# Swapping residues in an antibody against a PadR family regulator

The starting design was an antibody Fv, a paired heavy-chain and light-chain variable domain, set against a PadR family transcriptional regulator from an unclassified Phenylobacterium. Every structure and every verdict on binding here came from computation, and none was measured.

Target: MPEAIEIQLKKGALELCVLALLSHQDSYAYEIASRLADAIGMGEGTIYPLMRRLQGDGLVETYLVESPSGPPRKYYRLSESGRKTFEGQKDAWTSFSGAVDQIVFGGAE

Starting design: VH: EVQLVESGGGLIQPGGSLRLSCVVSGFTISSYDVSWIRQAPGKGLEWVSVILDILGTFYADSVKGRFTISRDSSQNTLYLQMNSLRAEDTAVYYCARNNFGFDAWGQGTLVTVSS VL: DIQMTQSPSPLSASVGDRVTITCQASQDIDSVLNWYQQKPGKAPKLLIHDFDKLHAGVPSRFSGSGSGTDFTFTISSLQPEDIATYYCQQSDEYPLTFGGGTKVEIK

Folding the sequences together gives this model.
Amino acid sequence: MPEAIEIQLKKGALELCVLALLSHQDSYAYEIASRLADAIGMGEGTIYPLMRRLQGDGLVETYLVESPSGPPRKYYRLSESGRKTFEGQKDAWTSFSGAVDQIVFGGAE
Amino acid sequence: EVQLVESGGGLIQPGGSLRLSCVVSGFTISSYDVSWIRQAPGKGLEWVSVILDILGTFYADSVKGRFTISRDSSQNTLYLQMNSLRAEDTAVYYCARNNFGFDAWGQGTLVTVSS
Amino acid sequence: DIQMTQSPSPLSASVGDRVTITCQASQDIDSVLNWYQQKPGKAPKLLIHDFDKLHAGVPSRFSGSGSGTDFTFTISSLQPEDIATYYCQQSDEYPLTFGGGTKVEIK
């Protein structure tokens, strides 16, 4: 089924996508979940628990940002370990996806 | 139009089993997280279970080991198999779509566990 | 498991009053908190998601605020049709959990 294939592709790229968003900009949970829902249809029911796991694995850190209208908001940023992991995953993805594309589309003119 | 329709509720004796169904339309069951949520008569809401594509299944502590969530994407249907039912499982059972909050709910199906 | 504590419960107010309901989580829930309205015999309706975001079609007299563990739901001017029970709910960690509810009644 096309849906089952799409789910497997999302599963393989989930952590990479979260780390990539944070490599460009520190962010808060709703913003990350909203962006991934829009971009690849990844549900917030998966993203919100994933952020807690990434923090437990030491790949992201949190800090508080002052809010004009209330209590401070919690932001995520890549840790040193998270940045190294992201770069490695990015390189592996680039190499693997390039090789797959050559096979799938190779020989075309 | 988004719709969720629960069925399979009824009167059952303690220790019995029931299977609830939730047929969805207006969206594909695998594109969103759909949960079972229950409400005992005169009481508040209790989240029961969800099945996720990537993270698997989760259950409230009150139902772990007795309830099993499953789905059939070809039928656009969510199921809740309820075994070893107890009086405290008496409730209206809703299915609800989670899309940044439970933004669509069914009408509910009543399960009564009584001798 | 994350416990969600609502107060007050119940709450009596007059039409036109500003109504405030609070919800406290037993741990930081990263502002992943929703508010629902439920009328007798009906399924709940989503009002606010992710603590302060108004769901489509919900009147602007409803609002939410807070962060971390402490959240507030406000009706700026209570209308007769707002008589209902209100629930908070966290989506940060499984199992998902609801507050005990706040029944809002007219004095």
């Amino acid at each position: 089924m096309p849906e089952a294939i799409e789910i497997q592709l999302k599963k393989g790229a989930l952590e990479l996508c979260v780390l990539a968003l944070l490599s460009h900009q520190d962010s808060y949970a709703y913003e990350i979940a909203s962006r991934l829902a829009d971009a690849i249809g990844m549900g917030e029911g998966t993203i919100y628990p994933l952020m807690r796991r990434l923090q437990g694995d030491g790949l992201v850190e949190t800090y508080l940002v002052e809010s004009p209208s209330g209590p401070p908001r919690k932001y995520y940023r890549l840790s040193e370990s998270g940045r190294k992991t992201f770069e490695g995953q990015k390189d592996a993805w680039t190499s693997f996806s390039g090789a797959v594309d050559q096979i799938v589309f190779g020989g075309a003119e | 139009e988004v719709q969720l329709v629960e069925s399979g509720g009824g009167l059952i004796q303690p220790g019995g089993s029931l299977r609830l169904s939730c047929v969805v339309s207006g969206f594909t069951i695998s594109s969103y997280d759909v949960s079972w949520i229950r409400q005992a008569p005169g009481k508040g809401l209790e989240w029961v279970s969800v099945i996720l594509d990537i993270l698997g299944t989760f259950y409230a502590d009150s139902v772990k080991g007795r309830f099993t969530i499953s789905r059939d994407s070809s039928q656009n249907t969510l199921y809740l198999q309820m075994n070893s039912l107890r009086a405290e499982d008496t409730a209206v059972y809703y299915c609800a779509r989670n899309n940044f909050g439970f933004d669509a709910w069914g009408q509910g199906t009543l399960v009564t566990v009584s001798s | 498991d994350i416990q969600m504590t609502q107060s007050p419960s119940p709450l009596s107010a007059s039409v036109g009053d500003r109504v405030t309901i609070t919800c406290q989580a037993s741990q930081d829930i990263d502002s992943v908190l929703n508010w629902y309205q439920q009328k007798p015999g009906k399924a709940p309706k989503l009002l606010i998601h992710d603590f302060d975001k108004l769901h489509a079609g919900v009147p602007s007299r409803f609002s939410g605020s807070g962060s971390g563990t402490d959240f507030t739901f406000t009706i700026s001017s209570l209308q007769p049709e707002d008589i209902a029970t209100y629930y908070c709910q966290q989506s940060d960690e499984y199992p998902l959990t609801f507050g005990g509810g706040t029944k809002v009644e007219i004095k």

Residues are numbered sequentially along each chain, without an antibody numbering scheme.

Heavy-chain CDR-H2 lay against the target's I7, K10, K11, T46 and P49, while F100 of CDR-H3 nestled among Y30, A33, S34, A37 and E44. The light chain covered the target's Y30, Y48 and Y76 and brought acidic side chains up to R52 and K74. Each round changed the template, meaning the best design so far, and was compared with it.

## Round 1: heavy-chain N to S at position 98

The variant with N to S at heavy-chain position 98 was predicted to gain affinity, and it became the template. In CDR-H3, N98 had only grazed the target's E44, whereas serine hydrogen-bonded to it. The small hydroxyl group may have fitted more easily beside the carboxylate. Heavy-chain F100 also reached the target's Y48 and light-chain F51 reached P71, while heavy-chain I54 left T46.

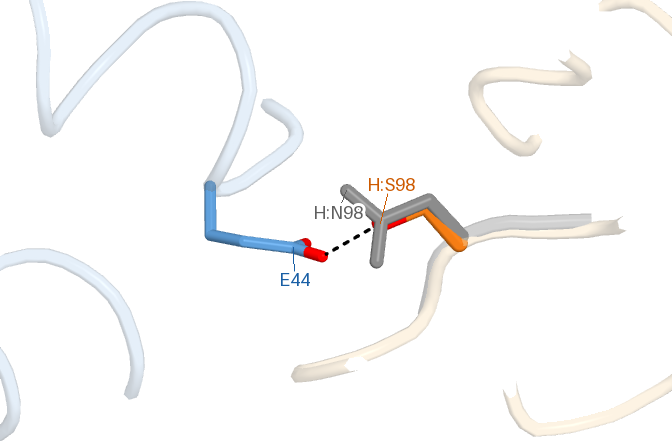
Heavy-chain N to S at position 98 beside the target's E44, with the old side chain gray, the new one orange and target residues blue. Throughout, dashed lines are the polar contacts of just the one model drawn; only those that persist from model to model count as bonds in the text.

## Round 2: light-chain Y to L at position 94

Y to L at light-chain position 94 was a predicted loss for binding, so the template stood. This CDR-L3 tyrosine had rested on the target's P49 and hydrogen-bonded to the backbone of G45. Leucine, shorter and without a hydroxyl, lost the bond and hardly reached the proline. New heavy-chain contacts with the target's E3 and G45 apparently could not compensate.

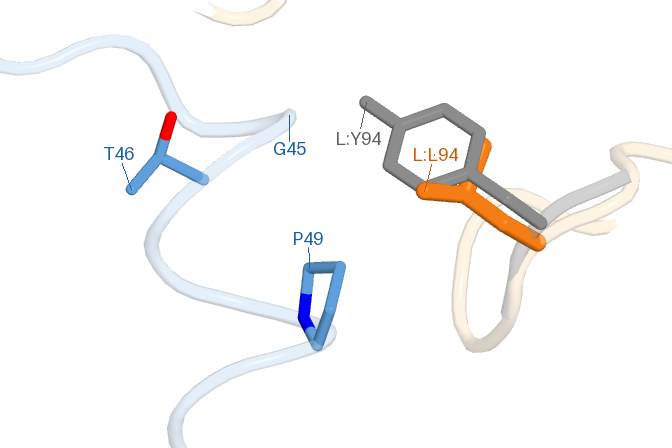
Light-chain Y to L at position 94, with the target's G45, T46 and P49.

## Round 3: light-chain D to Q at position 28

D to Q at light-chain position 28 was expected to weaken the complex and was dropped. Both residues bonded to the target's R52 through their backbone, but only aspartate formed a salt bridge with K74. The likely cost was the missing charge where CDR-L1 met the target's strands.

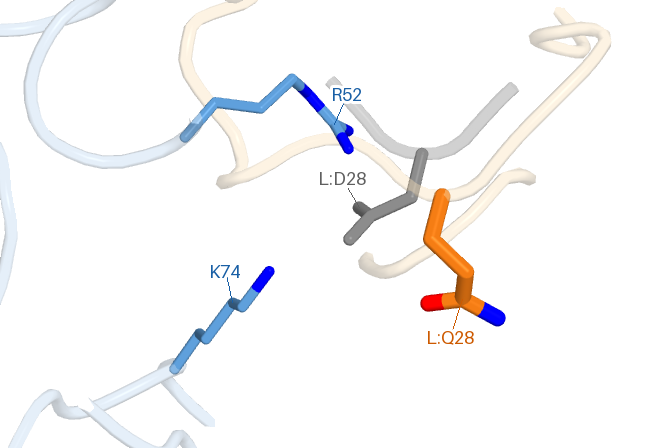
Light-chain D to Q at position 28, with the target's R52 and K74.

## Round 4: light-chain D to R at position 30

With D to R at light-chain position 30, predicted affinity fell sharply, and the template was kept. D30, also in CDR-L1, had leaned on the target's Y76 and hydrogen-bonded to it. Arginine did the same, bonded to the backbone of Y48 and pressed against R52 and K74. That put a positive charge among positive charges, and repulsion probably outweighed the added contact.

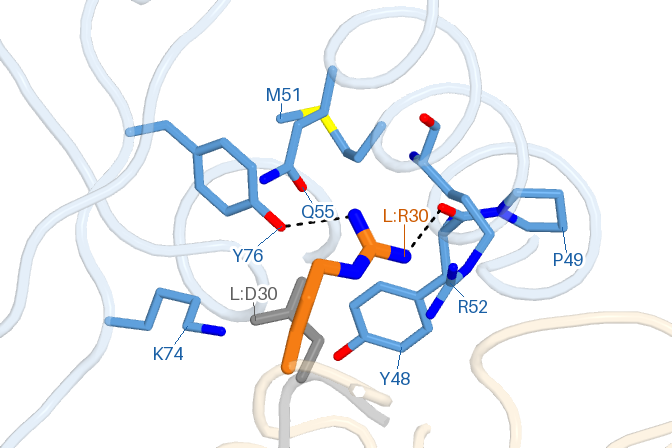
Light-chain D to R at position 30, with target residues including Y48, R52, K74 and Y76.

## Round 5: light-chain S to D at position 91

S to D at light-chain position 91 was a large computed loss for binding and went no further. The CDR-L3 serine had just brushed the target's Y48. The variant could not be placed reliably on the target, leaving no new contacts to interpret. One possibility is that a charge was poorly tolerated in this sheltered spot.

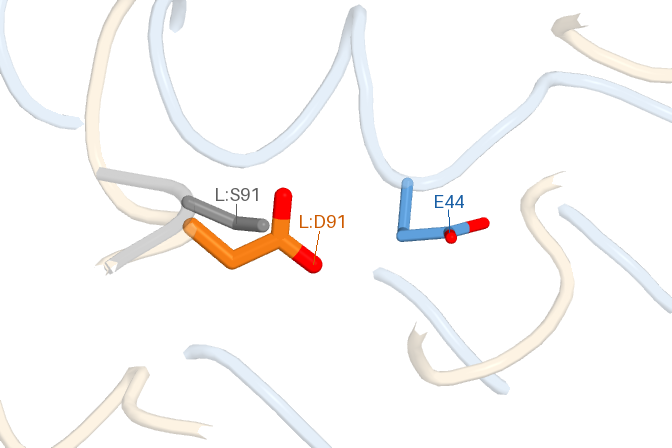
Light-chain S to D at position 91, with the variant laid onto the earlier design's pose and the target's E44 drawn.

## Round 6: light-chain D to E at position 30

D to E at light-chain position 30 was expected to weaken the complex, and aspartate stayed. Glutamate kept the hydrogen bond to the target's Y76 and added salt bridges to R52 and K74, so the result is hard to read from contacts alone. It did stop lying against the Y76 ring, and light-chain F51 left P71. Since arginine had also fared badly, the site may prefer a short side chain as well as a negative one.

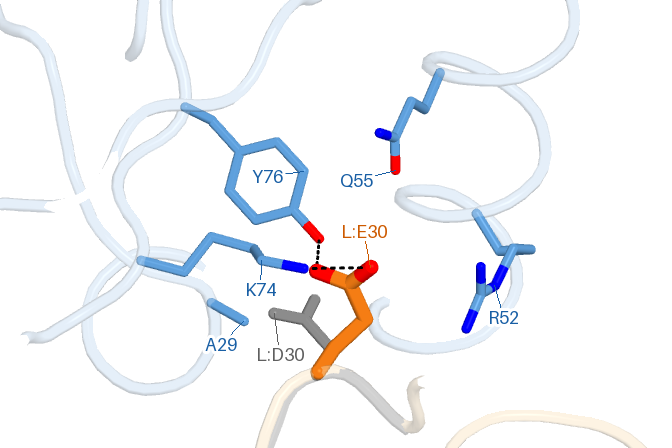
Light-chain D to E at position 30, with target residues including R52, K74 and Y76.

## Round 7: heavy-chain D to N at position 53, light-chain D to W at position 92

The variant with D to N at heavy-chain position 53 and D to W at light-chain position 92 was predicted to gain affinity and became the template. In CDR-H2, D53 had held no lasting contact in the outgoing template, while asparagine hydrogen-bonded to the backbone of the target's G41. In CDR-L3, tryptophan traded the salt bridge to the target's R52 for contact with Y48 and R52, plus a bond from its backbone to R52.

An amide can donate a hydrogen bond where a carboxylate cannot, and a broad indole ring suits tyrosine and arginine neighbors. Either swap or both could have been responsible. CDR-H2 also rearranged its contacts, and heavy-chain S98 lost its bond to the target's E44.

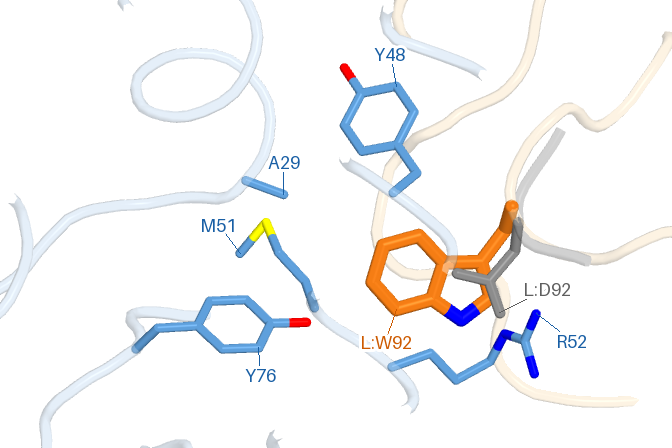
Light-chain D to W at position 92, with target residues including A29, Y48 and R52.

## Round 8: heavy-chain G to I at position 101, light-chain D to S at position 50

G to I at heavy-chain position 101, together with D to S at light-chain position 50, was a large predicted loss for binding, and neither was kept. G101 in CDR-H3 had bonded through its backbone to the target's E44. D50 in CDR-L2 had sat against Y30 and hydrogen-bonded to Y48. No trustworthy arrangement emerged for the variant. Isoleucine may have crowded the loop, or serine may have been a poor stand-in for the carboxylate, but the effects could not be separated.

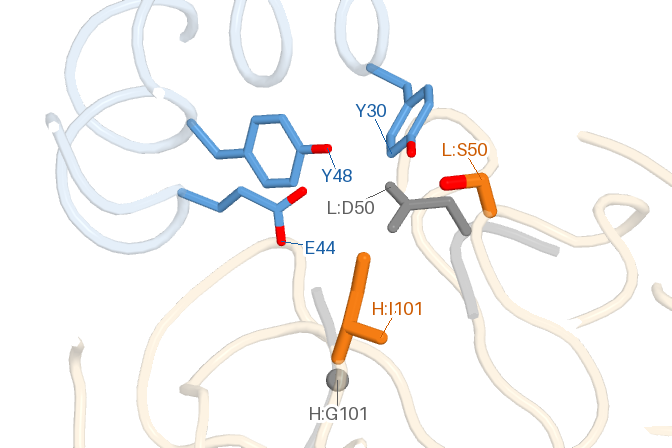
Light-chain D to S at position 50 and heavy-chain G to I at position 101, with the target's Y30, E44 and Y48.

## Round 9: light-chain K to V at position 53

K to V at light-chain position 53 was expected to leave the complex about as stable as before, so the template stood. The CDR-L2 lysine had touched the target's Y30 with its charge close to R73. Valine kept the Y30 contact and removed the like-charge pairing, which apparently had cost little.

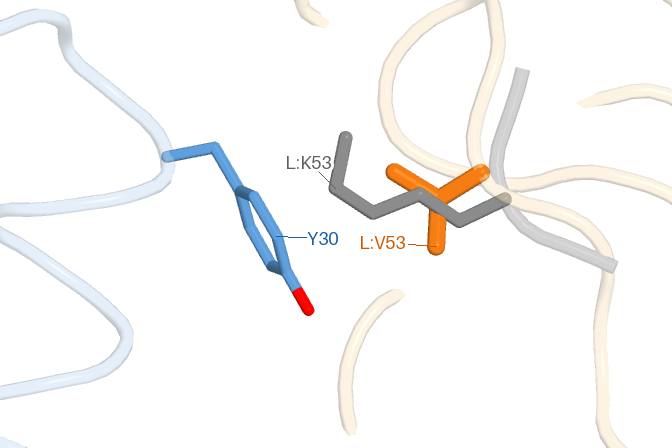
Light-chain K to V at position 53, with the target's Y30.

## Round 10: heavy-chain F to L at position 100

The variant with F to L at heavy-chain position 100 was predicted to lose affinity and was set aside. Leucine preserved the backbone bond to the target's E44 and still touched Y30, S34 and E44, but it fell short of A33 and A37. Small alanines leave a hollow on a helix face, and the phenyl ring probably filled it better.

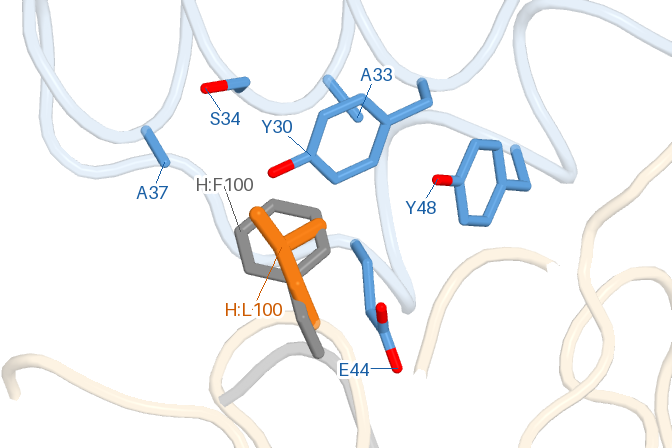
Heavy-chain F to L at position 100, with target residues including Y30, A33, S34, A37 and E44.

## Round 11: heavy-chain S to T at position 31

S to T at heavy-chain position 31 was roughly binding-neutral in the prediction and was not adopted. Both residues merely skimmed the target's G41 from CDR-H1, so the added methyl group seemingly had nothing to engage.

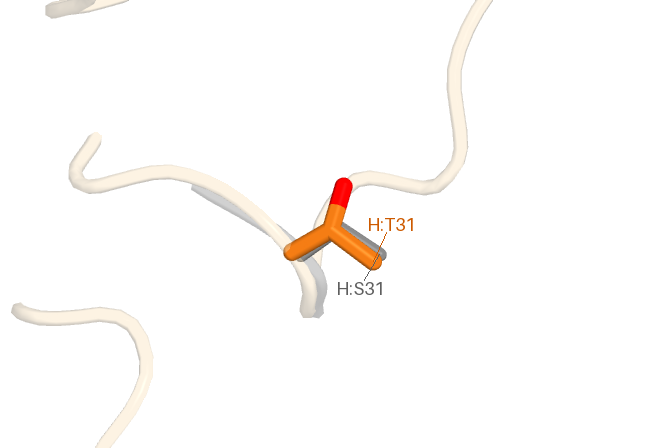
Heavy-chain S to T at position 31, with no target residue near enough to draw.

## Round 12: heavy-chain G to D at position 56

G to D at heavy-chain position 56 was expected to strengthen the complex, and this variant became the template. The CDR-H2 glycine had made no consistent contact, whereas aspartate formed a salt bridge with the target's K11. The gain plausibly came from giving that lysine a charged partner.

The light chain adjusted too. H49 hydrogen-bonded to the target's Y30, F51 met P71, and D50 exchanged its bond to Y48 for a salt bridge with R73.

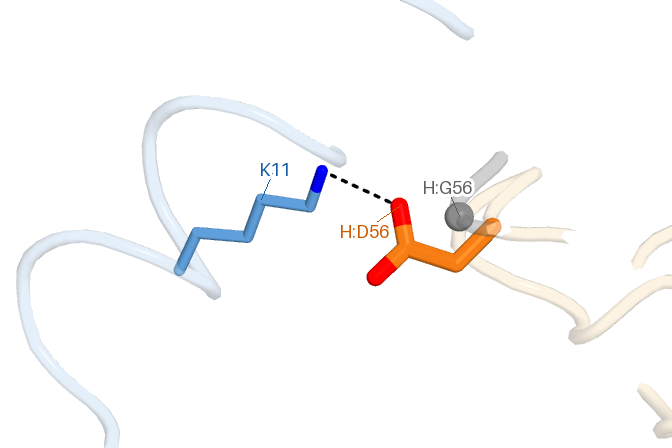
Heavy-chain G to D at position 56, with the target's K11.

## Round 13: heavy-chain S to I at position 98

The variant with S to I at heavy-chain position 98 was predicted to keep about the template's affinity, and serine stayed. By then S98 was only glancing off the target's E44, and isoleucine settled against that residue. With no hydrogen bond left to lose, the position seemed to accept either a small polar or a branched nonpolar side chain.

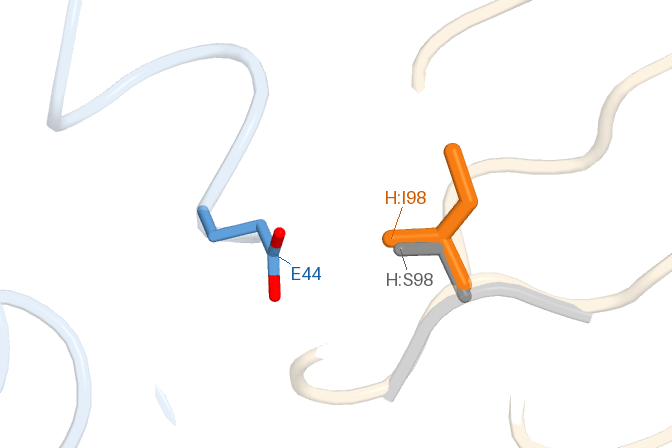
Heavy-chain S to I at position 98, with the target's E44.

## Round 14: heavy-chain G to K at position 101, light-chain D to S at position 28

G to K at heavy-chain position 101, with D to S at light-chain position 28, was a predicted loss for binding, so both were discarded. Lysine gave up glycine's backbone bond to the target's E44 and made only faint contact with Y30 and E44. Serine lost the salt bridge to K74, as glutamine had in round 3. Among other shifts, light-chain Y94 lost its bond to the target's G45 and heavy-chain D33 ended up near the like-charged E44. Either swap could have done the damage.

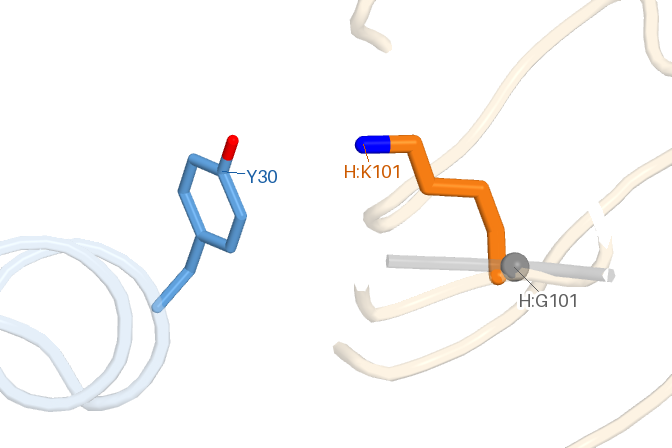
Heavy-chain G to K at position 101, with the target's Y30.

## Round 15: heavy-chain D to W at position 33, light-chain D to N at position 30

D to W at heavy-chain position 33, with D to N at light-chain position 30, was expected to weaken the complex greatly, and the template remained. In CDR-H1, tryptophan replaced a hydrogen bond to the backbone of the target's G45 with contacts along M42, G43 and T46. Its bulk may have displaced CDR-H2, since heavy-chain L52 and N53 lost their hold on that stretch.

Asparagine still bonded to the target's Y76 but lost the ring contact and the K74 salt bridge that D30 had in this template. How much each swap cost is unknown.

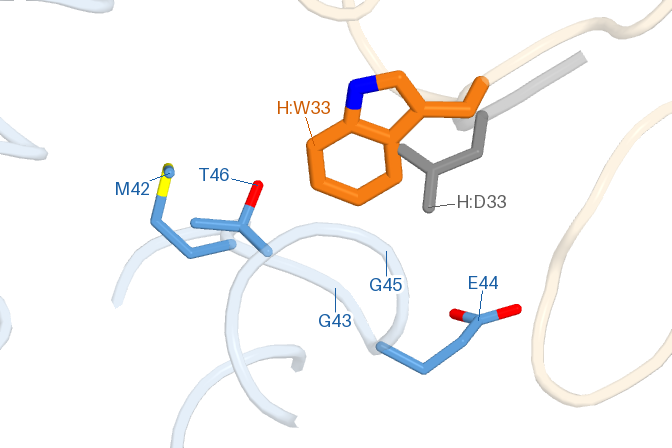
Heavy-chain D to W at position 33, with the target's M42 through T46.

## Round 16: light-chain K to R at position 53

The variant with K to R at light-chain position 53 was predicted to keep roughly the same affinity and did not replace the template. Like lysine, arginine touched the target's Y30 and sat near R73, and it added a hydrogen bond to Y28. Taken with valine's result, this suggested a position largely indifferent to charge.

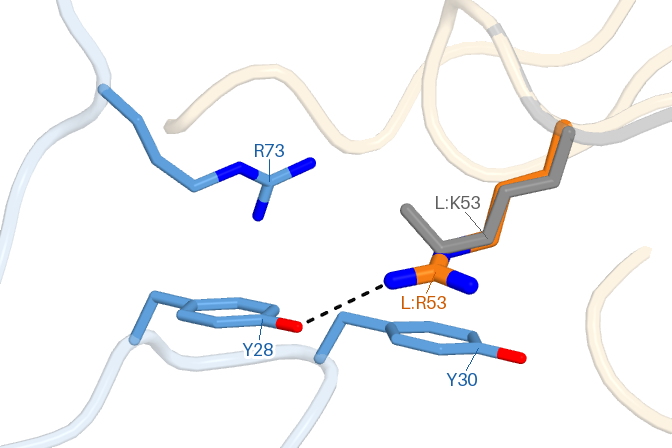
Light-chain K to R at position 53, with the target's Y28, Y30 and R73.

## The final design

The best design was the template from round 12. It carried heavy-chain N to S at position 98, D to N at position 53 and G to D at position 56, plus light-chain D to W at position 92. Its interface was modelled with confidence, and its predicted binding was far better than the starting design's.

Final design: VH: EVQLVESGGGLIQPGGSLRLSCVVSGFTISSYDVSWIRQAPGKGLEWVSVILNILDTFYADSVKGRFTISRDSSQNTLYLQMNSLRAEDTAVYYCARSNFGFDAWGQGTLVTVSS VL: DIQMTQSPSPLSASVGDRVTITCQASQDIDSVLNWYQQKPGKAPKLLIHDFDKLHAGVPSRFSGSGSGTDFTFTISSLQPEDIATYYCQQSWEYPLTFGGGTKVEIK

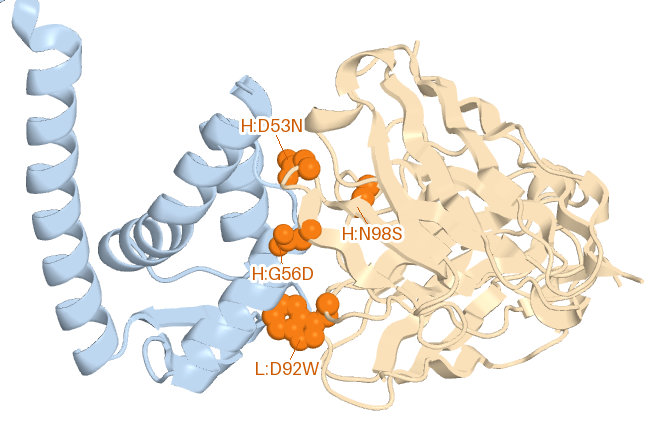
The whole final complex, with the target pale blue, the binder pale orange and side chains that differ from the start as orange spheres.

## What this target wants

The predictions favored aromatic side chains against the target's helices: heavy-chain F100 among Y30, A33 and A37, and light-chain Y94 over P49 with a bond to the G45 backbone. Leucine served less well at both. Light-chain W92 against the target's Y48 and R52 and heavy-chain N53 at G41 were favored as a pair.

They also favored aspartates facing the target's lysines, with heavy-chain D56 at K11 and light-chain D28 and D30 at K74, the latter also lying against Y76. Heavy-chain position 98 did better with serine than asparagine and later tolerated isoleucine. Heavy-chain position 31 and light-chain position 53 were indifferent to the swaps tried.

The predictions argued against removing the charge at light-chain position 28, placing a longer or positive side chain at position 30, and putting aspartate at position 91. They also leaned toward keeping heavy-chain D33 and G101 and light-chain D50, though these were changed only in paired swaps. Extra contacts did not reliably improve predicted binding, especially when they came with a poor match in charge or size.